Substitutions in a nanobody directed at ubiquitin-related modifier 1

Target, ubiquitin-related modifier 1 from Dekkera bruxellensis: MAGGINVDVEFLGGLDSIFGGLTKAKCIVTRKDNNVPTMRDLLAYIVQNILVDREKDLCVFMQEENVRPGILVLINDTDWELEGELNYKLNNDDLISFTSTLHGG

Starting binder, a nanobody (VHH): QVQLQESGGGLVQPGGSLRLSCTASESISSLYYVGWYRQISGKERELVARINNVGGVTDYSDSVKGRFTITRDNTKNTVYLQMNSLKRGDTAVYYCNALKIVDETPDIIWGQGTQVTVSS

The predicted pose of the binder on its target:
Amino acid sequence: MAGGINVDVEFLGGLDSIFGGLTKAKCIVTRKDNNVPTMRDLLAYIVQNILVDREKDLCVFMQEENVRPGILVLINDTDWELEGELNYKLNNDDLISFTSTLHGG
Amino acid sequence: QVQLQESGGGLVQPGGSLRLSCTASESISSLYYVGWYRQISGKERELVARINNVGGVTDYSDSVKGRFTITRDNTKNTVYLQMNSLKRGDTAVYYCNALKIVDETPDIIWGQGTQVTVSS
């Protein structure tokens, strides 16, 4: 419905470096059609609003419309594969963490 | 609440130039990003140019690279879009846009828009 869905996002494993040094963001996600926003909508929100250098760093976070394969996605501490991945419908106060597992060093 | 006010839109011939201005009600340097989107009639808003204040990264859409330049003047709390070599396809409403992060929460701000019309 109106007002959007509030989710808490974490950027771990060095991902904060492409997101302005933010390790946490309290995102308010909406859809124009007023349907319940999904994980796909959250990814679009993050790329559009929080990613600092899209030309250089989009490929660090995304592969086409999905997350890059080396990124672990947890929804409330559960691997998103068990929750429906891109089609997961967001709930208020969800904790969504993105962790890069393949960064150098 | 941050407020954004645009100016500088108008009618111009193909090949001409315009400079848009956007003045913020608070310091431009305190915003996460500030820039310009446009809405071409019948299409969704699209990025034109943006300055990310973290690291000073500028981002341009491919359709305007080499023709448009975004700059800022922090002393006037103003960001400018210099638009050169304008084409009929650049006709749109141009919106100033910014993001301010307050207590880990992004707050997205839009101006009211200014019309740019490229016509002979």

The site comprised the target's F19–L22 loop, its K24–C27 strand, the helical and loop residues from Y45 to E55, and K32. The binder's CDR1 lay against target G20, L22, N49 and I50, CDR2 reached target V52–R54, and CDR3 ran along the strand. Binder framework residues E44 and K65 formed salt bridges with target K32 and E55, respectively. Numbering is sequential along each chain and follows no antibody scheme.

All structures and binding changes were computed predictions, and none was measured. Each mutant was made from, and compared with, the best design up to that point, called the template. Substitutions always refer to the binder.

For P106V, the predicted outcome was a gain of affinity. The proline had only grazed target K26 and Y45, whereas valine packed against K26 and formed a backbone-to-backbone hydrogen bond with it. Proline lacks an amide hydrogen, so its replacement probably let CDR3 pair more fully with the target strand. This mutant became the template.

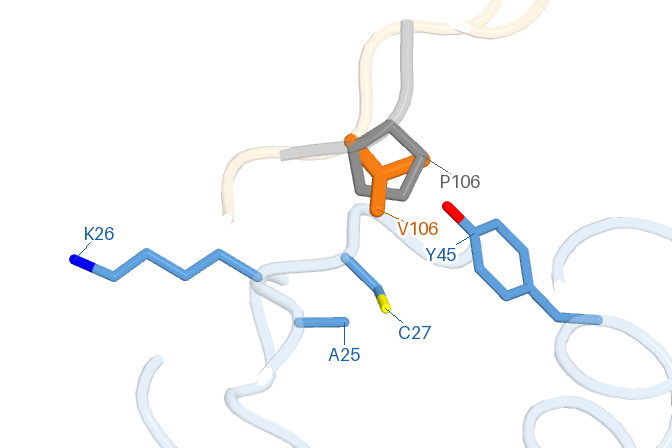
P106V, with the old side chain in gray, the new one in orange, and target A25, K26, C27 and Y45 in blue. Here and below, any dashes link polar atoms that lie close in one sampled model; the text counts only contacts that most of the models share.

I101P was predicted to be far worse than the template. Isoleucine had rested on target L22, and the mutant could not be placed reliably on the target. Proline may have both removed that hydrophobic contact and distorted CDR3.

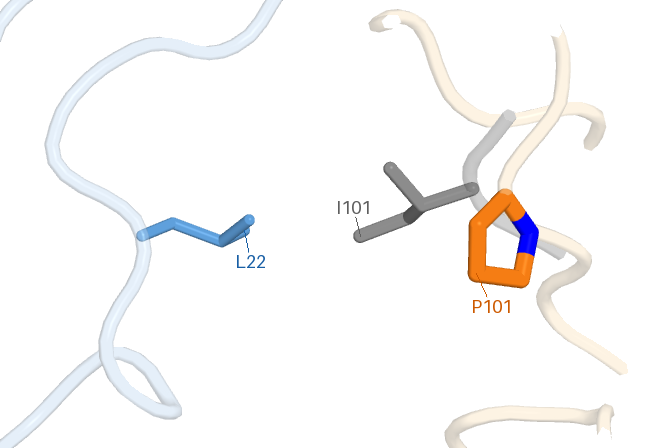
I101P laid onto the template's pose, beside target L22.

With Y32V+Y33T+T105Y+I108Y in place, the modelled binder greatly underperformed the template. Binder Y32 had hydrogen-bonded to the backbone of target F19, G20 and I50 while packing against G20, L22 and I50. Binder Y33 and I108 had contacted target N49 and Y45, respectively. No dependable complex emerged. Valine cannot supply tyrosine's side-chain hydrogen bonds, although its share of the loss was not isolated.

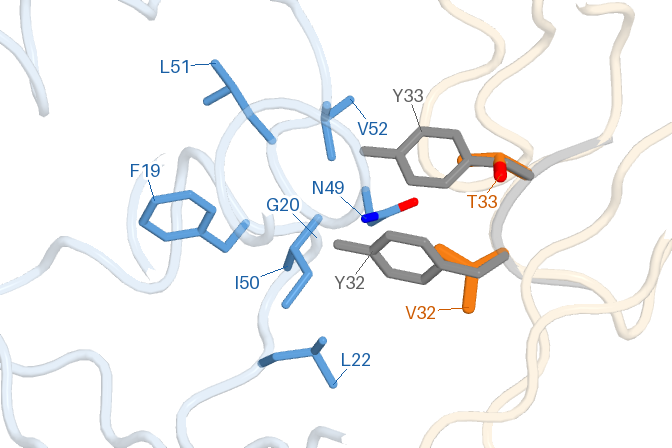
Y32V+Y33T laid onto the template's pose, near target F19, G20, L22, N49 and I50.

After V54G+E104R+T105S+I108F, the computed affinity was much lower, and the binding mode was uncertain. In the template, binder V54, E104 and I108 had lain against target G20, K24 and Y45, respectively. Arginine beside target K24 and K26 could have been repelled, but lost packing at binder position 54 or added bulk at 108 was also plausible.

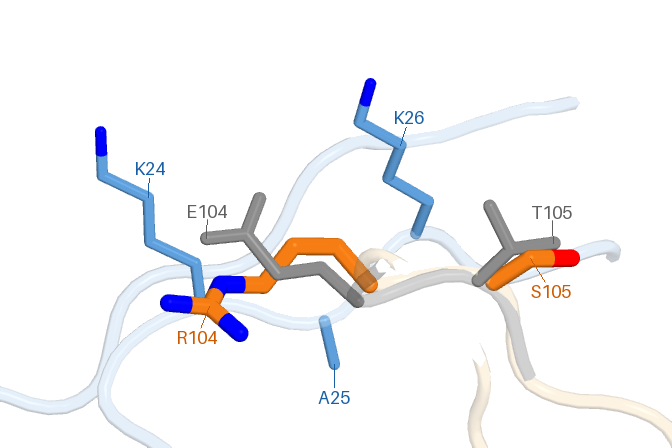
E104R+T105S laid onto the template's pose, beside target K24, A25 and K26.

The predicted affinity conferred by Y33M+L99F+I101F+T105S fell far short of the template's. Binder Y33 and L99 had both contacted target N49, and binder I101 had contacted target L22. The replacements at these positions were all hydrophobic, yet no convincing pose was found, suggesting that hydrophobicity alone was insufficient on this surface.

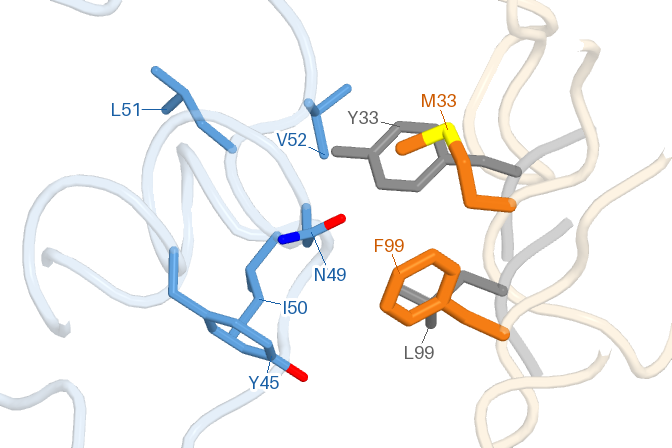
Y33M+L99F with target Y45 and N49–V52.

Y32H+V54D gave a large predicted loss of affinity. Histidine kept the hydrogen bond to the backbone of target I50, but lost those to F19 and G20 along with the tyrosine's packing. Aspartate made no persistent contact where valine had touched target G20. Both changes thus appeared to loosen the hold on the same target loop.

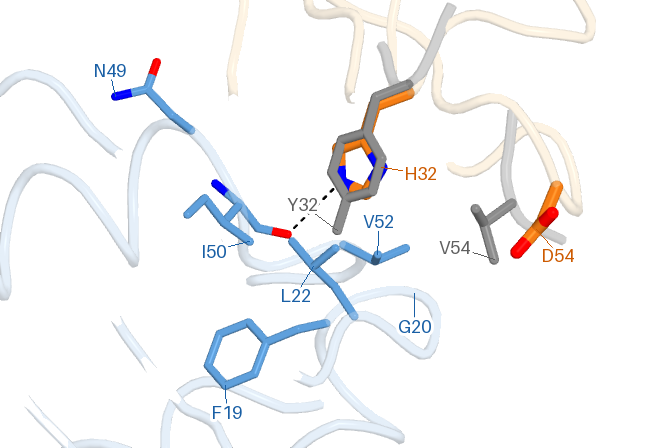
Y32H+V54D with target F19, G20, L22 and I50.

For N52F+E104Y, the prediction was an increase in affinity. Asparagine had packed against target V52, and phenylalanine extended that contact to target L51, a reasonable match of an aromatic ring to aliphatic residues. Tyrosine preserved the glutamate's packing against target K24 and its backbone hydrogen bond with K26. The broader hydrophobic contact offered an explanation, but neither substitution was tested alone. Both were carried into the template, joining P106V.

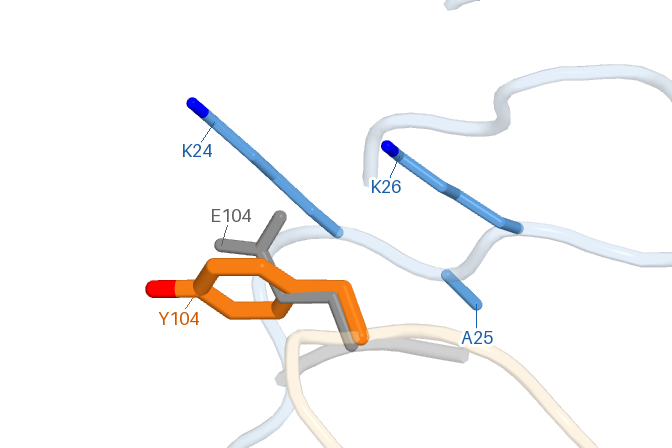
E104Y with target K24, A25 and K26.

T105V+D107T was computed to be roughly equivalent to the template and was not adopted. Valine packed against target K26, which threonine had only brushed, while binder position 107 had no lasting contact with either side chain. The added packing brought no clear benefit.

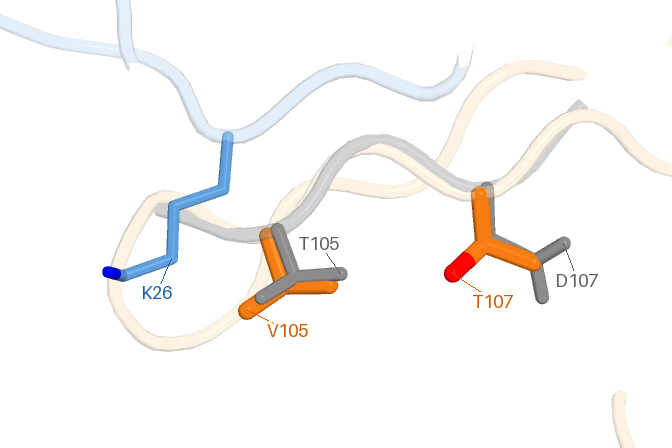
T105V+D107T with target K26.

Carrying Y32L+Y33F+V57M+Y104V, the binder was predicted to perform far below the template, and its position on the target was unresolved. Leucine removed the hydroxyl available for bonding to the backbone of target F19 and I50. The other changes altered side chains that had met target N49, V52, D53 and K24, so no single cause could be assigned.

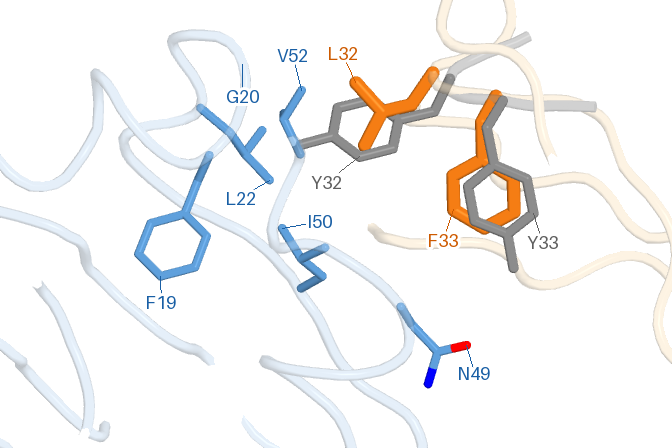
Y32L+Y33F with target F19, G20, L22, N49 and I50.

After Y32L+V57A+L99K+Y104L, the expected affinity dropped steeply, with no trustworthy pose. Besides removing the tyrosines at binder positions 32 and 104, this set shortened the side chain lying on target V52 and D53 and introduced a charge beside target N49. Any of these could have contributed.

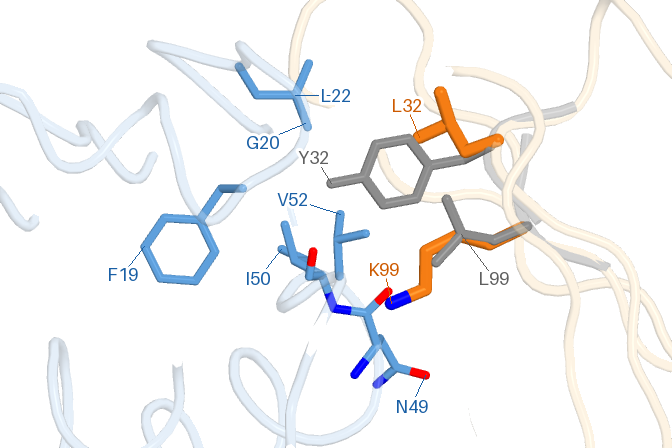
Y32L+L99K laid onto the template's pose, near target F19, G20, L22, N49 and I50.

The modelled affinity of S29F+F52N+Y104E+V106P trailed the template's by a wide margin, and no reliable complex was obtained. This was the starting sequence with phenylalanine at position 29, where serine had made no stable contact. Giving up binder F52's packing against target L51 and binder V106's backbone bond to target K26 probably mattered, although S29F may have added a penalty of its own.

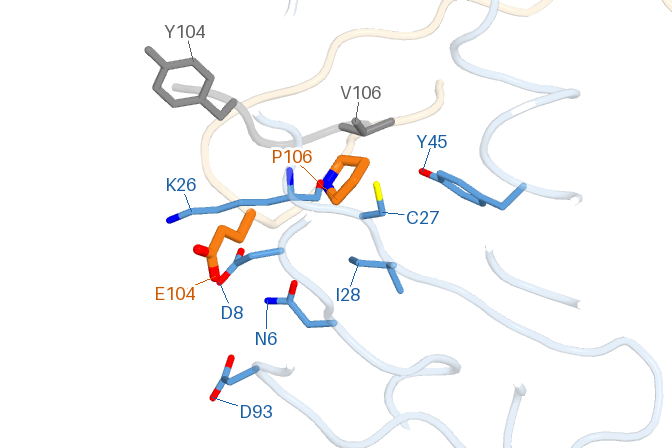
Y104E+V106P laid onto the template's pose, near target K26, C27, I28 and Y45.

T105V alone gave approximate parity in predicted affinity, leaving the template unchanged. Valine again turned a glancing contact with target K26 into packing. Threonine and valine have similar branched shapes, which may explain why either served.

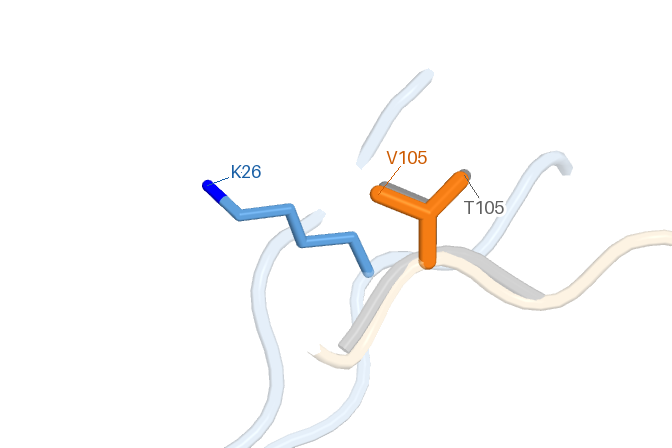
T105V with target K26.

For L99R+Y104V, the predicted outcome was a severe loss of affinity. Leucine had lain against target N49 and tyrosine against target K24, and the mutant had no well-defined placement. Arginine may have been too long or too costly to bury, and valine may have covered the lysine poorly. The two effects were not separated.

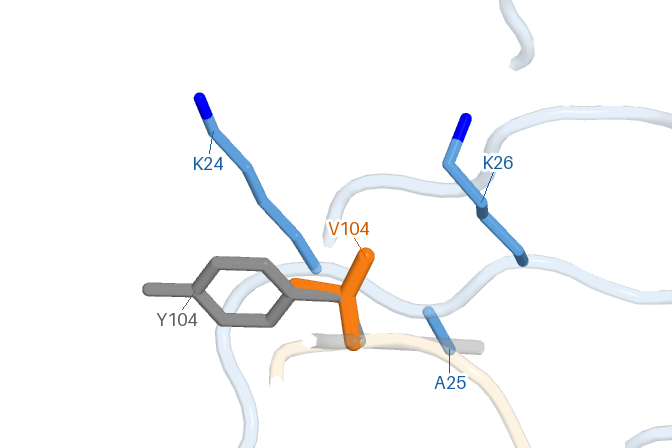
Y104V with target K24, A25 and K26.

D59T+I108V ranked far below the template in the prediction. The salt bridge from binder D59 to target R54 disappeared, leaving threonine in marginal contact with target V52. Valine only skimmed target Y45 and N49, whereas isoleucine had packed against Y45. A hydrogen bond gained between binder Y33 and target N49 apparently did not offset the lost charge pairing and packing.

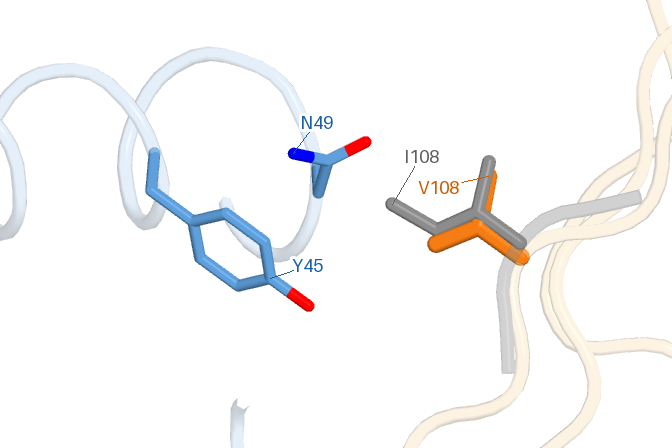
I108V with target Y45 and N49.

With Y32N+R50Q in place, the modelled binder fared much worse than the template and could not be positioned with confidence. Binder R50 had sat near the like charge of target R54, but it had also hydrogen-bonded to the backbone of target Q48. Any relief of repulsion was presumably outweighed by disturbing that bond, by losing the ring and reach of binder Y32, or both.

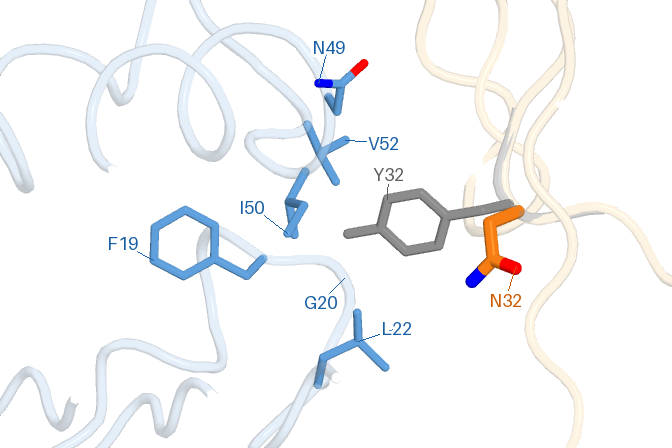
Y32N laid onto the template's pose, near target F19, G20, L22 and I50.

After Y33W+R50Q+L99F+I108P, the computed affinity was far lower, and the arrangement of the complex was unclear. The original side chains had engaged target Y45, Q48 and N49. Larger rings at binder positions 33 and 99 might have crowded target N49, and proline might have strained CDR3, but no new contacts were available to check either idea.

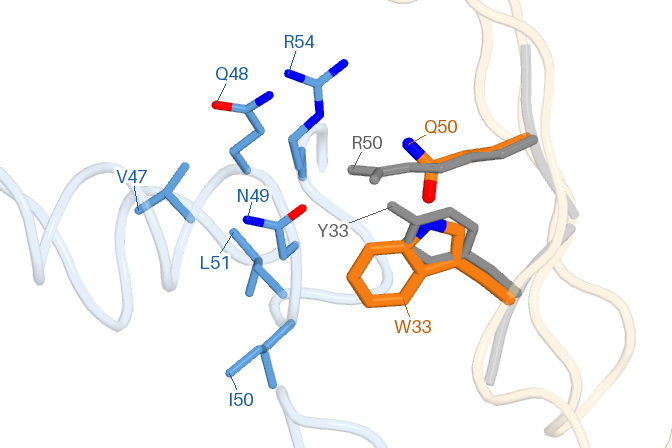
Y33W+R50Q laid onto the template's pose, near target V47–L51 and R54.

The predicted affinity conferred by D107T about equalled that of the template, which was retained. Neither side chain engaged the target consistently. Elsewhere, binder Y32 lost its packing against target L22 and binder Y33 its packing against target N49, without evident cost.

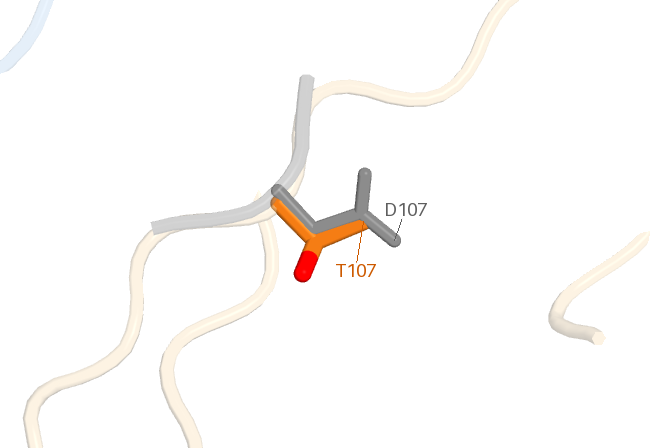
D107T, with no target residue near enough to be drawn.

G55N+L99N+T105V+D107T gave a predicted gain of affinity and became the template. Where leucine had packed against target N49, binder N99 hydrogen-bonded to that residue's backbone. Target N49 also gained a hydrogen bond from binder Y33 and packing from binder I108. Binder V105 lay against target K26, while binder N55 and T107 made no sustained contact. Because T105V+D107T had been about neutral, polar bonding through L99N was the likeliest explanation, although G55N or a combined effect could not be excluded.

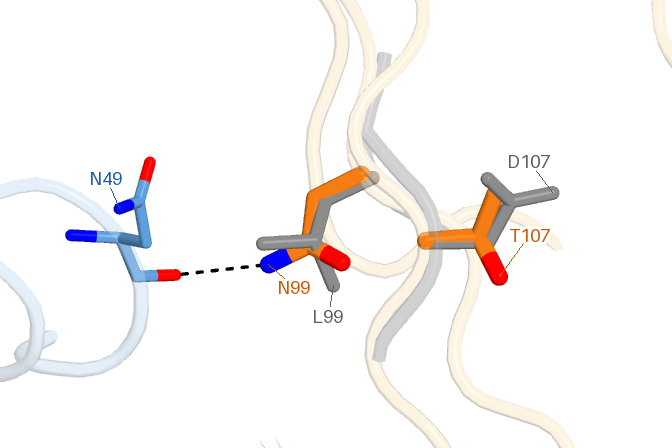
L99N+D107T with target N49.

The best design overall therefore carried N52F+G55N+L99N+E104Y+T105V+P106V+D107T. It was predicted to bind far better than the starting nanobody, and its interface was modelled with confidence.

Final binder: QVQLQESGGGLVQPGGSLRLSCTASESISSLYYVGWYRQISGKERELVARIFNVNGVTDYSDSVKGRFTITRDNTKNTVYLQMNSLKRGDTAVYYCNANKIVDYVVTIIWGQGTQVTVSS

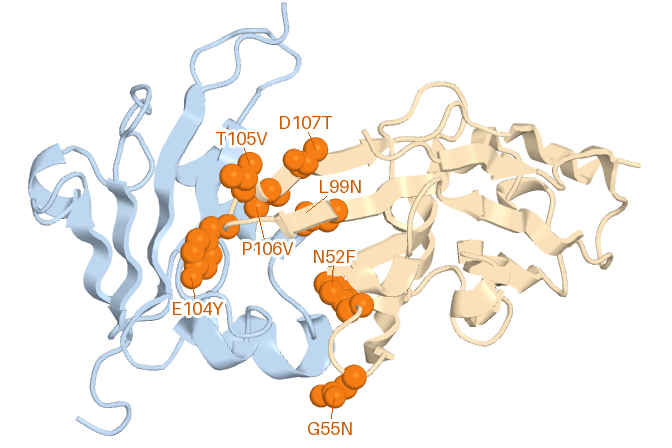
The final complex, with the target in pale blue, the binder in pale orange, and side chains that differ from the start as orange spheres.

Taken together, the predictions favored a CDR3 able to pair with the backbone of target K26 through binder positions 104 and 106. Valine in place of proline at 106 was the only improvement traced to a single substitution. Tyrosine at 104 covered target L22 and K24 in the final complex, while position 105 accepted threonine or valine and position 107 accepted aspartate or threonine.

Around the target's F19–L22 loop, the favored binder kept Y32 for both packing and hydrogen bonding, with aliphatic V54 and I101 nearby. Against target L51–D53, it presented hydrophobic F52 and V57. Target Q48 and N49 were met by hydrogen-bonding side chains, binder Y37 and R50 for the former and Y33 and N99 for the latter, with I108 packed alongside. Binder E44, D59 and K65 complemented the charges of target K32, R54 and E55, respectively.

The predictions disfavored proline at binder positions 101 and 106. They also disfavored every combination that replaced binder Y32, Y33, R50, V54, V57, D59 or I108, or that put an aromatic or positively charged residue at 99. Those changes were always made in groups, so they marked positions to treat cautiously without establishing that each was essential.